The surface this nanobody covered was a mostly helical patch on a YARHG domain-containing protein from Cyanophyceae, with leucines and a tyrosine on show among polar and acidic side chains.

Target sequence: MGYGWLSQRRITEAELDGRNALSLDLLRNAVFARHGRRFVNSTLQDYFNSQPWYTPRYNPEQFPARLLTPIERHNVDTILRYQERTGQRYF

Starting nanobody: DVQLQASGGGSVQAGGSLRLSCVASQNIVKKWVMGWYRQVPGSQRERVALIFHDYTEYAGSVEGRFTISRDNAKNSIYLQMNNLKPEDSAVYYCRAAKGKAYWGQGTQVTVSS

Modelled complex:
Amino acid sequence: MGYGWLSQRRITEAELDGRNALSLDLLRNAVFARHGRRFVNSTLQDYFNSQPWYTPRYNPEQFPARLLTPIERHNVDTILRYQERTGQRYF
Amino acid sequence: DVQLQASGGGSVQAGGSLRLSCVASQNIVKKWVMGWYRQVPGSQRERVALIFHDYTEYAGSVEGRFTISRDNAKNSIYLQMNNLKPEDSAVYYCRAAKGKAYWGQGTQVTVSS
């Protein structure tokens, strides 16, 4: 999956039901990966390096936060709120 | 150098089941991105399933019918294919990736009406 839908529409918390902690972390981080963010965590980096759509461009400390659109910020926040409510953190 | 050996293909009637196996030459299935792909002649390989730690992902066309799994002790991944359809006929390949991708030789699956 190229995760393009995370940039196209607002998601709901109900759409996150049934995902495990790793799935949620990968989904949230895919928003950043679509903009070329590299990751300090090697498990995250290994996953996104395996994705044909991923083109690394920015070290994490240099990633321009302004690249995230309002839809993307909403989706990151929605996933994070869901993870905080359910306690589902892999990383 | 990683080598992958896929097996378990064959011919079945529509509605039948098959189980594919892929054994890796090194201890990688626990941590690497592992997957199954398929290809019909004249088309690009398409991803069927992926397993990475406790995360799995499926192509929409096989979701609910196919299950990827692994056995870390045997350095192997599997694809359980249930309720097979003629459109599932293809050469199936296993893939292992950590930065670079490695491919197994294919195993033919043929589903008859």

Numbering runs sequentially along each chain, rather than by an antibody scheme. At the start, the binder's CDR2 made most of the contacts: Leu50, Phe52, His53 and Tyr55 lay across the target's Leu22, Ser23, Leu26, Thr43 and Tyr47, and the backbone of binder Asp54 hydrogen-bonded to target Asn20. In CDR1, Val33 touched target Ser50, and in CDR3, Lys98 formed a salt bridge with target Asp46. Nothing was measured in a lab; every structure and outcome here was computed.

## Round 1: V33I

The binder with V33I was predicted to bind less avidly than the starting design. The extra carbon shifted this CDR1 side chain's contacts from target Ser50 to Asp46 and Tyr47, while binder Phe52 and His53 also touched more of the target. Added contact was evidently not enough, and the contacts alone did not explain the loss.

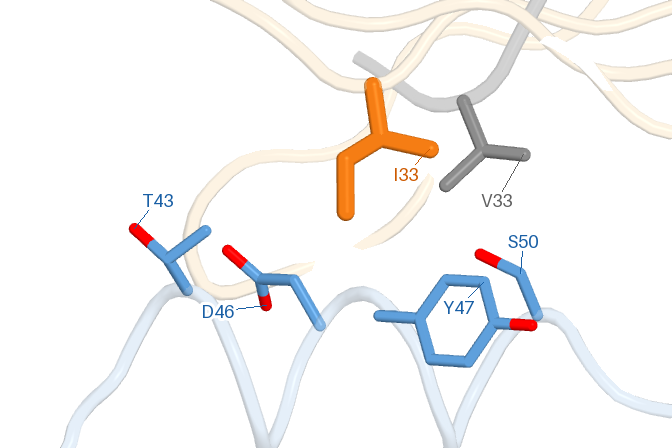
V33I beside target Thr43, Asp46, Tyr47 and Ser50, with the old side chain in gray, the new one in orange and target residues in blue. Dashes in these pictures mark polar contacts in a single prediction; some don't hold up in repeat predictions, and the text doesn't count them.

## Round 2: V33I+L50V+K98R

With V33I+L50V+K98R, modelled binding appeared greatly diminished, and the nanobody could not be placed reliably on the target. The original side chains had met target Ser50, Tyr47 and Asp46, respectively. Shortening binder Leu50 may have weakened the packing on Tyr47, but V33I was already unfavorable alone, and the three effects could not be separated.

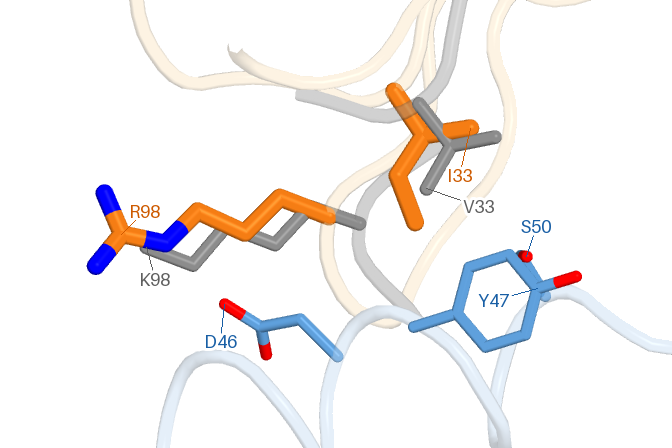
V33I and K98R near target Asp46, Tyr47 and Ser50.

## Round 3: A97E

The way I read the prediction, A97E was a large loss for binding. Ala97 in CDR3 had only grazed target Ser50, and the glutamate version had no dependable bound structure. My guess is that a negative charge was unwelcome so close to the stretch of helix carrying the target's acidic Asp46.

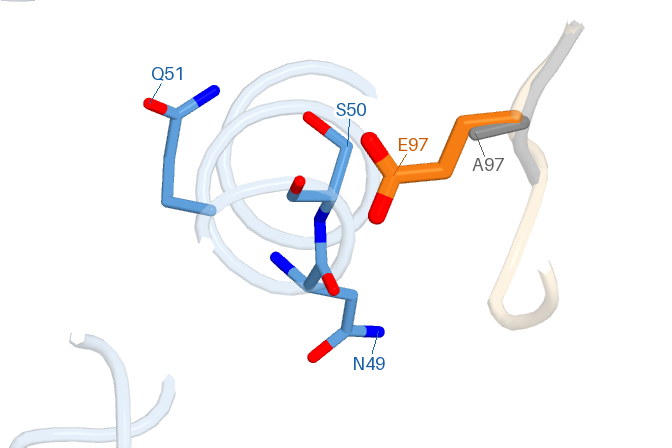
A97E laid onto the earlier design's pose, near target Asn49, Ser50 and Gln51.

## Round 4: D54N+Y55F+A97Y

Against the starting design, D54N+Y55F+A97Y was predicted to make a better binder. Asn54 kept the backbone hydrogen bond to target Asn20, and Phe55 covered target Leu22, Ser23, Leu26 and Tyr47 just as the tyrosine had, without a hydroxyl to accommodate. Tyr97 reached much farther than alanine, resting on target Asn49 and Ser50 and hydrogen-bonding to the Asn49 backbone. Binder His53 also picked up target Thr43.

Tyr97 was the most visible change, but none of the mutations was tested alone. All three were carried forward.

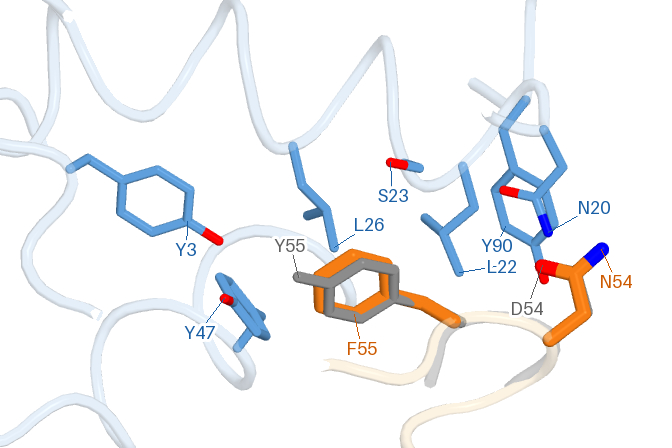
Y55F and D54N with target Asn20, Leu22, Ser23, Leu26 and Tyr47.

## Round 5: E57I+R95Y+Y97T

Following E57I+R95Y+Y97T, the binder was expected to hold the target far less tightly than the best design so far. Glu57 had rested against target Met1, Arg95 had hydrogen-bonded to the backbone of target Ser50, and Tyr97 had engaged Asn49 and Ser50. With all three replaced, no convincing complex emerged. Losing several polar groups along with the reach of Tyr97 may have been too much at once.

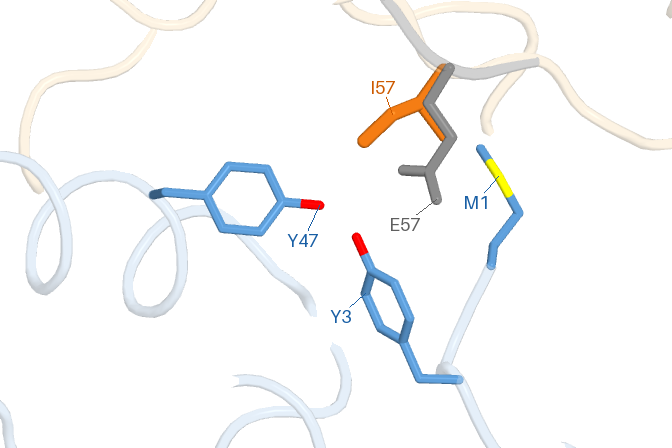
E57I laid onto the earlier design's pose, near target Met1, Tyr3 and Tyr47.

## Round 6: F52R

The binder with F52R was predicted to bind far less avidly than the best design so far, and its position on the target became uncertain. Phe52 in CDR2 had packed against target Thr43 and Tyr47, near the exposed leucines. Arginine would put a charge into that largely nonpolar spot, probably with no partner to repay the cost of shedding its water.

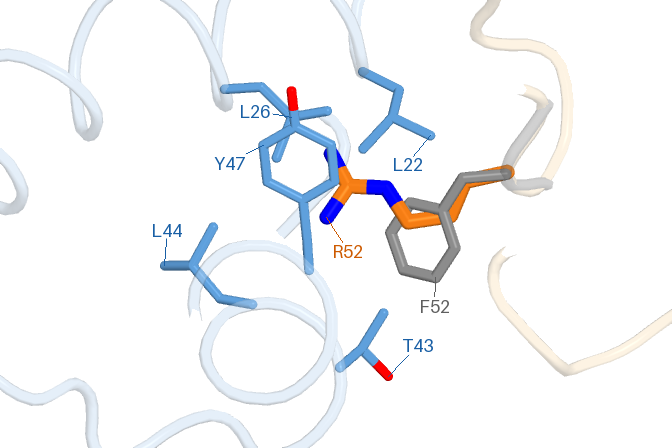
F52R laid onto the earlier design's pose, among target Leu22, Leu26, Thr43, Leu44 and Tyr47.

## Round 7: R95L

In the presence of R95L, computed binding appeared essentially unaffected. Leucine gave up the CDR3 arginine's hydrogen bond to the backbone of target Ser50 and made no lasting contact of its own. Binder Tyr97 also lost its bond to the target's Asn49 backbone, while binder Val33 gained packing on Tyr47, and Phe52 on Leu22 and Leu26. The arginine's bond therefore looked dispensable, or at least replaceable, but with no gain, Arg95 stayed.

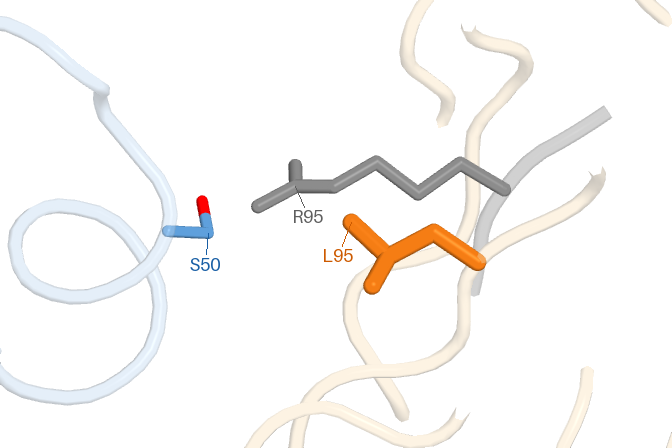
R95L near target Ser50.

## Round 8: H53R

As I saw it, H53R was a predicted gain for binding. His53 in CDR2 had packed on target Thr43 and hydrogen-bonded to Tyr90, whereas the arginine only brushed Leu22, Thr43 and Tyr90. Elsewhere, binder Val33 gained contact with target Tyr47. These contacts offered no clear reason for the improvement. H53R joined the best design so far.

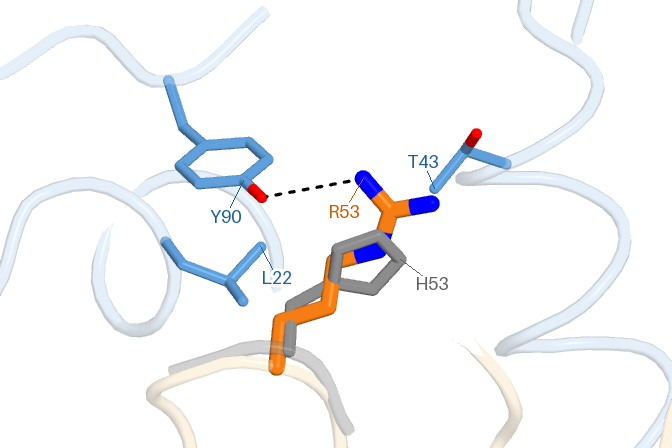
H53R with target Leu22, Thr43 and Tyr90.

## Round 9: F52L

Against the best design so far, F52L was predicted to leave the nanobody a better binder. Leucine kept the packing on target Thr43 and Tyr47 and let go of Leu22. Around it, binder Arg53 gained a hydrogen bond to Thr43, framework Arg47 traded contact with target Met1 for a bond to the target's Ser50 backbone, and binder Val33 moved from Tyr47 and Ser50 to Asp46.

I would infer that a smaller, still hydrophobic side chain let its neighbors settle more comfortably, which also fits the poor showing of the long, charged arginine here. F52L was kept.

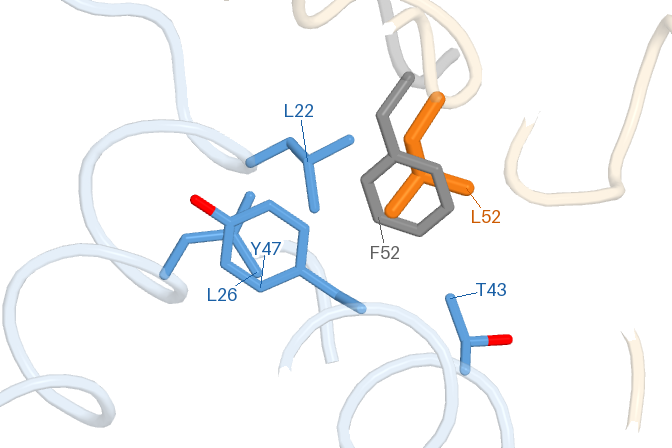
F52L with target Leu22, Leu26, Thr43 and Tyr47.

## Round 10: E57M

With E57M, the binder was expected to grip less tightly than the best design so far. By now, Glu57 in CDR2 was hydrogen-bonding to target Tyr47 and Gln51 as well as packing on Tyr47. Methionine could not replace those bonds and lay against target Met1 instead. Binder Arg47 and Tyr97 also lost their bonds to target Ser50 and Asn49, so the glutamate probably helped organize a wider polar network.

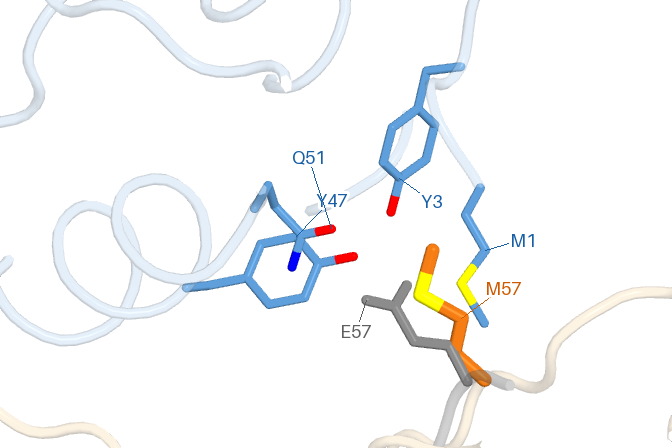
E57M with target Met1, Tyr3, Tyr47 and Gln51.

## Round 11: N54D+K98R+K100T

The binder with N54D+K98R+K100T was predicted to bind about as avidly as the best design so far. Asp54 reproduced the asparagine's hydrogen bonds to target Asn20, and Arg98 preserved both the lysine's bond to target Ser42 and its salt bridge with Asp46. Neither lysine nor threonine at binder position 100 made steady contact.

These swaps conserved the working chemistry, and they were not adopted. They also hinted that D54N had not driven the gain in round 4, nor K98R the loss in round 2.

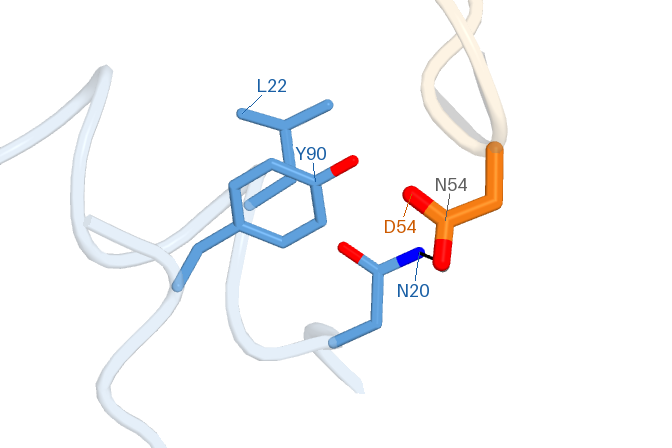
N54D with target Asn20, Leu22 and Tyr90.

## Round 12: R53K+R95T+K98I

Under R53K+R95T+K98I, predicted binding appeared sharply diminished. Lys53 kept the hydrogen bond to target Tyr90 but not the one to Thr43, and Thr95 no longer reached target Ser50. Ile98 hardly met target Asp46, giving up both the salt bridge and the bond to Ser42. Binder Tyr97 lost its bond to Asn49 too.

Since position 95 had tolerated leucine, I suspect the missing charge at 98 most, although that mutation was never isolated.

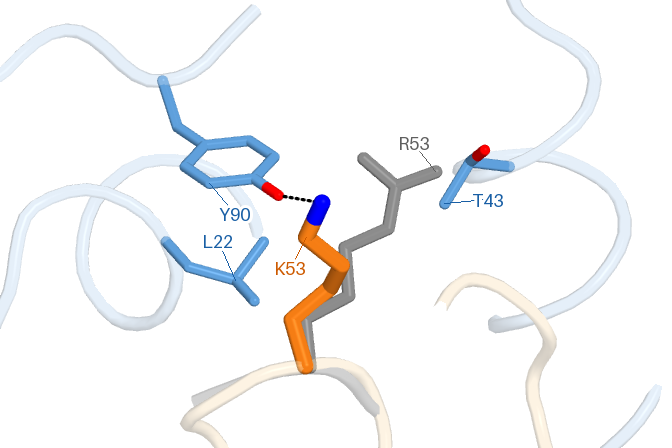
R53K with target Leu22, Thr43 and Tyr90.

## Round 13: N54Y

By my reading of the model, N54Y was a loss for binding. The tyrosine lay against target Asn20, Leu22 and Tyr90, but both the backbone and side-chain hydrogen bonds to Asn20 disappeared. Neighboring binder Arg53 also lost its bond to Thr43 and its packing on Tyr90. The ring likely crowded a part of CDR2 where a compact asparagine or aspartate had fitted.

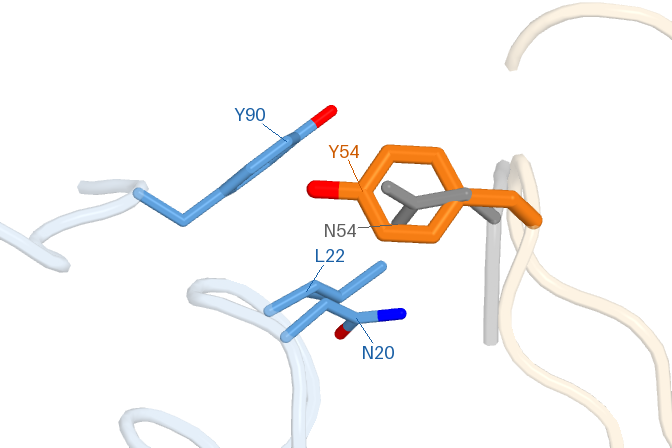
N54Y with target Asn20, Leu22 and Tyr90.

## Round 14: F55S+Y58W+Y97W

Compared with the best design so far, F55S+Y58W+Y97W was predicted to give a far poorer binder, with no trustworthy binding orientation. Phe55 had covered the patch around target Leu22, Leu26 and Tyr47, Tyr58 had only skimmed target Met1, and Tyr97 had engaged Asp46 and Asn49. A small, polar serine would leave that hydrophobic patch largely uncovered, which seems a likely cause, though either bulky tryptophan could have contributed.

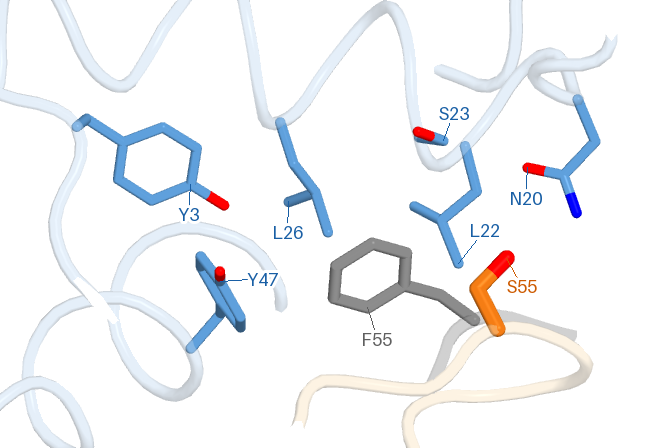
F55S laid onto the earlier design's pose, facing target Leu22, Ser23, Leu26 and Tyr47.

## Round 15: R53V

Following R53V, the binder was expected to bind about as tightly as the best design so far. Valine dropped the arginine's hydrogen bonds to target Thr43 and Tyr90 and packed on Leu22 instead, as did binder Leu52. Nonpolar contact apparently made up for the polar bonds, so positive charge did not seem essential here. Arg53 was retained.

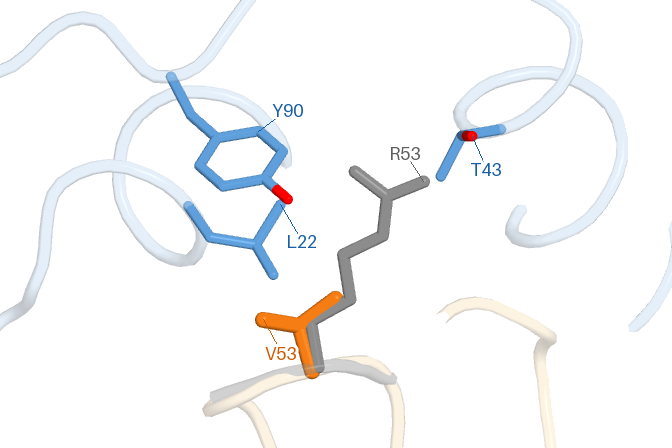
R53V with target Leu22, Thr43 and Tyr90.

## Round 16: F55L

The binder with F55L was predicted to bind less avidly than the best design so far. Leucine touched the same target residues, Leu22, Ser23, Leu26 and Tyr47, but binder Arg53 lost its hydrogen bond to Thr43 and Glu57 lost its bond to Gln51. A broad, flat ring probably filled this surface better and held the rest of CDR2 in position.

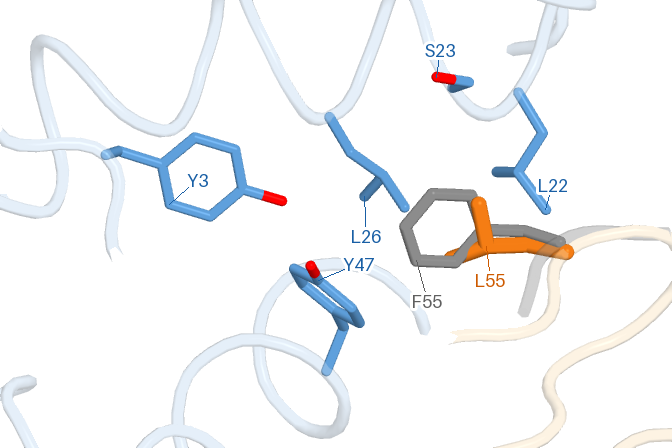
F55L with target Tyr3, Leu22, Ser23, Leu26 and Tyr47.

## What this target wanted from a binder

The best design overall came from round 9 and carried F52L+H53R+D54N+Y55F+A97Y. It was predicted to bind far better than the starting nanobody, with a confidently modelled interface.

Final sequence: DVQLQASGGGSVQAGGSLRLSCVASQNIVKKWVMGWYRQVPGSQRERVALILRNFTEYAGSVEGRFTISRDNAKNSIYLQMNNLKPEDSAVYYCRAYKGKAYWGQGTQVTVSS

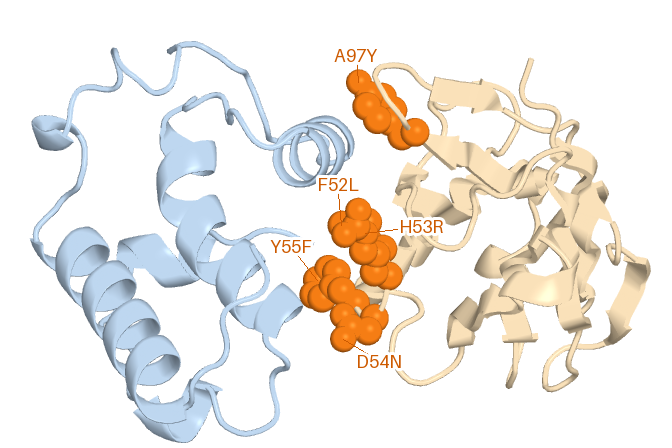
The whole final complex, with the target in pale blue, the binder in pale orange and side chains that differ from the start as orange spheres.

The predictions favored a hydrophobic CDR2 core over the target's Leu22, Leu26, Thr43 and Tyr47. That meant an aromatic ring at binder position 55 and leucine in preference to phenylalanine at 52, with binder Leu50 alongside.

Around that core, they favored well-placed polar groups: asparagine or aspartate at binder position 54 for target Asn20, glutamate at 57 for target Tyr47 and Gln51, and lysine or arginine at 98 for target Ser42 and Asp46. Tyrosine at 97 suited the surface near target Asn49, though the evidence for 97 and 98 came from combined mutations. Binder positions 53 and 95 were more forgiving, with valine and leucine, respectively, matching arginine.

On these predictions, I would avoid arginine at binder position 52, an acid at 97, extra bulk at 33 or 54, a smaller side chain at 55, and nonpolar replacements for Glu57 or, less certainly, Lys98.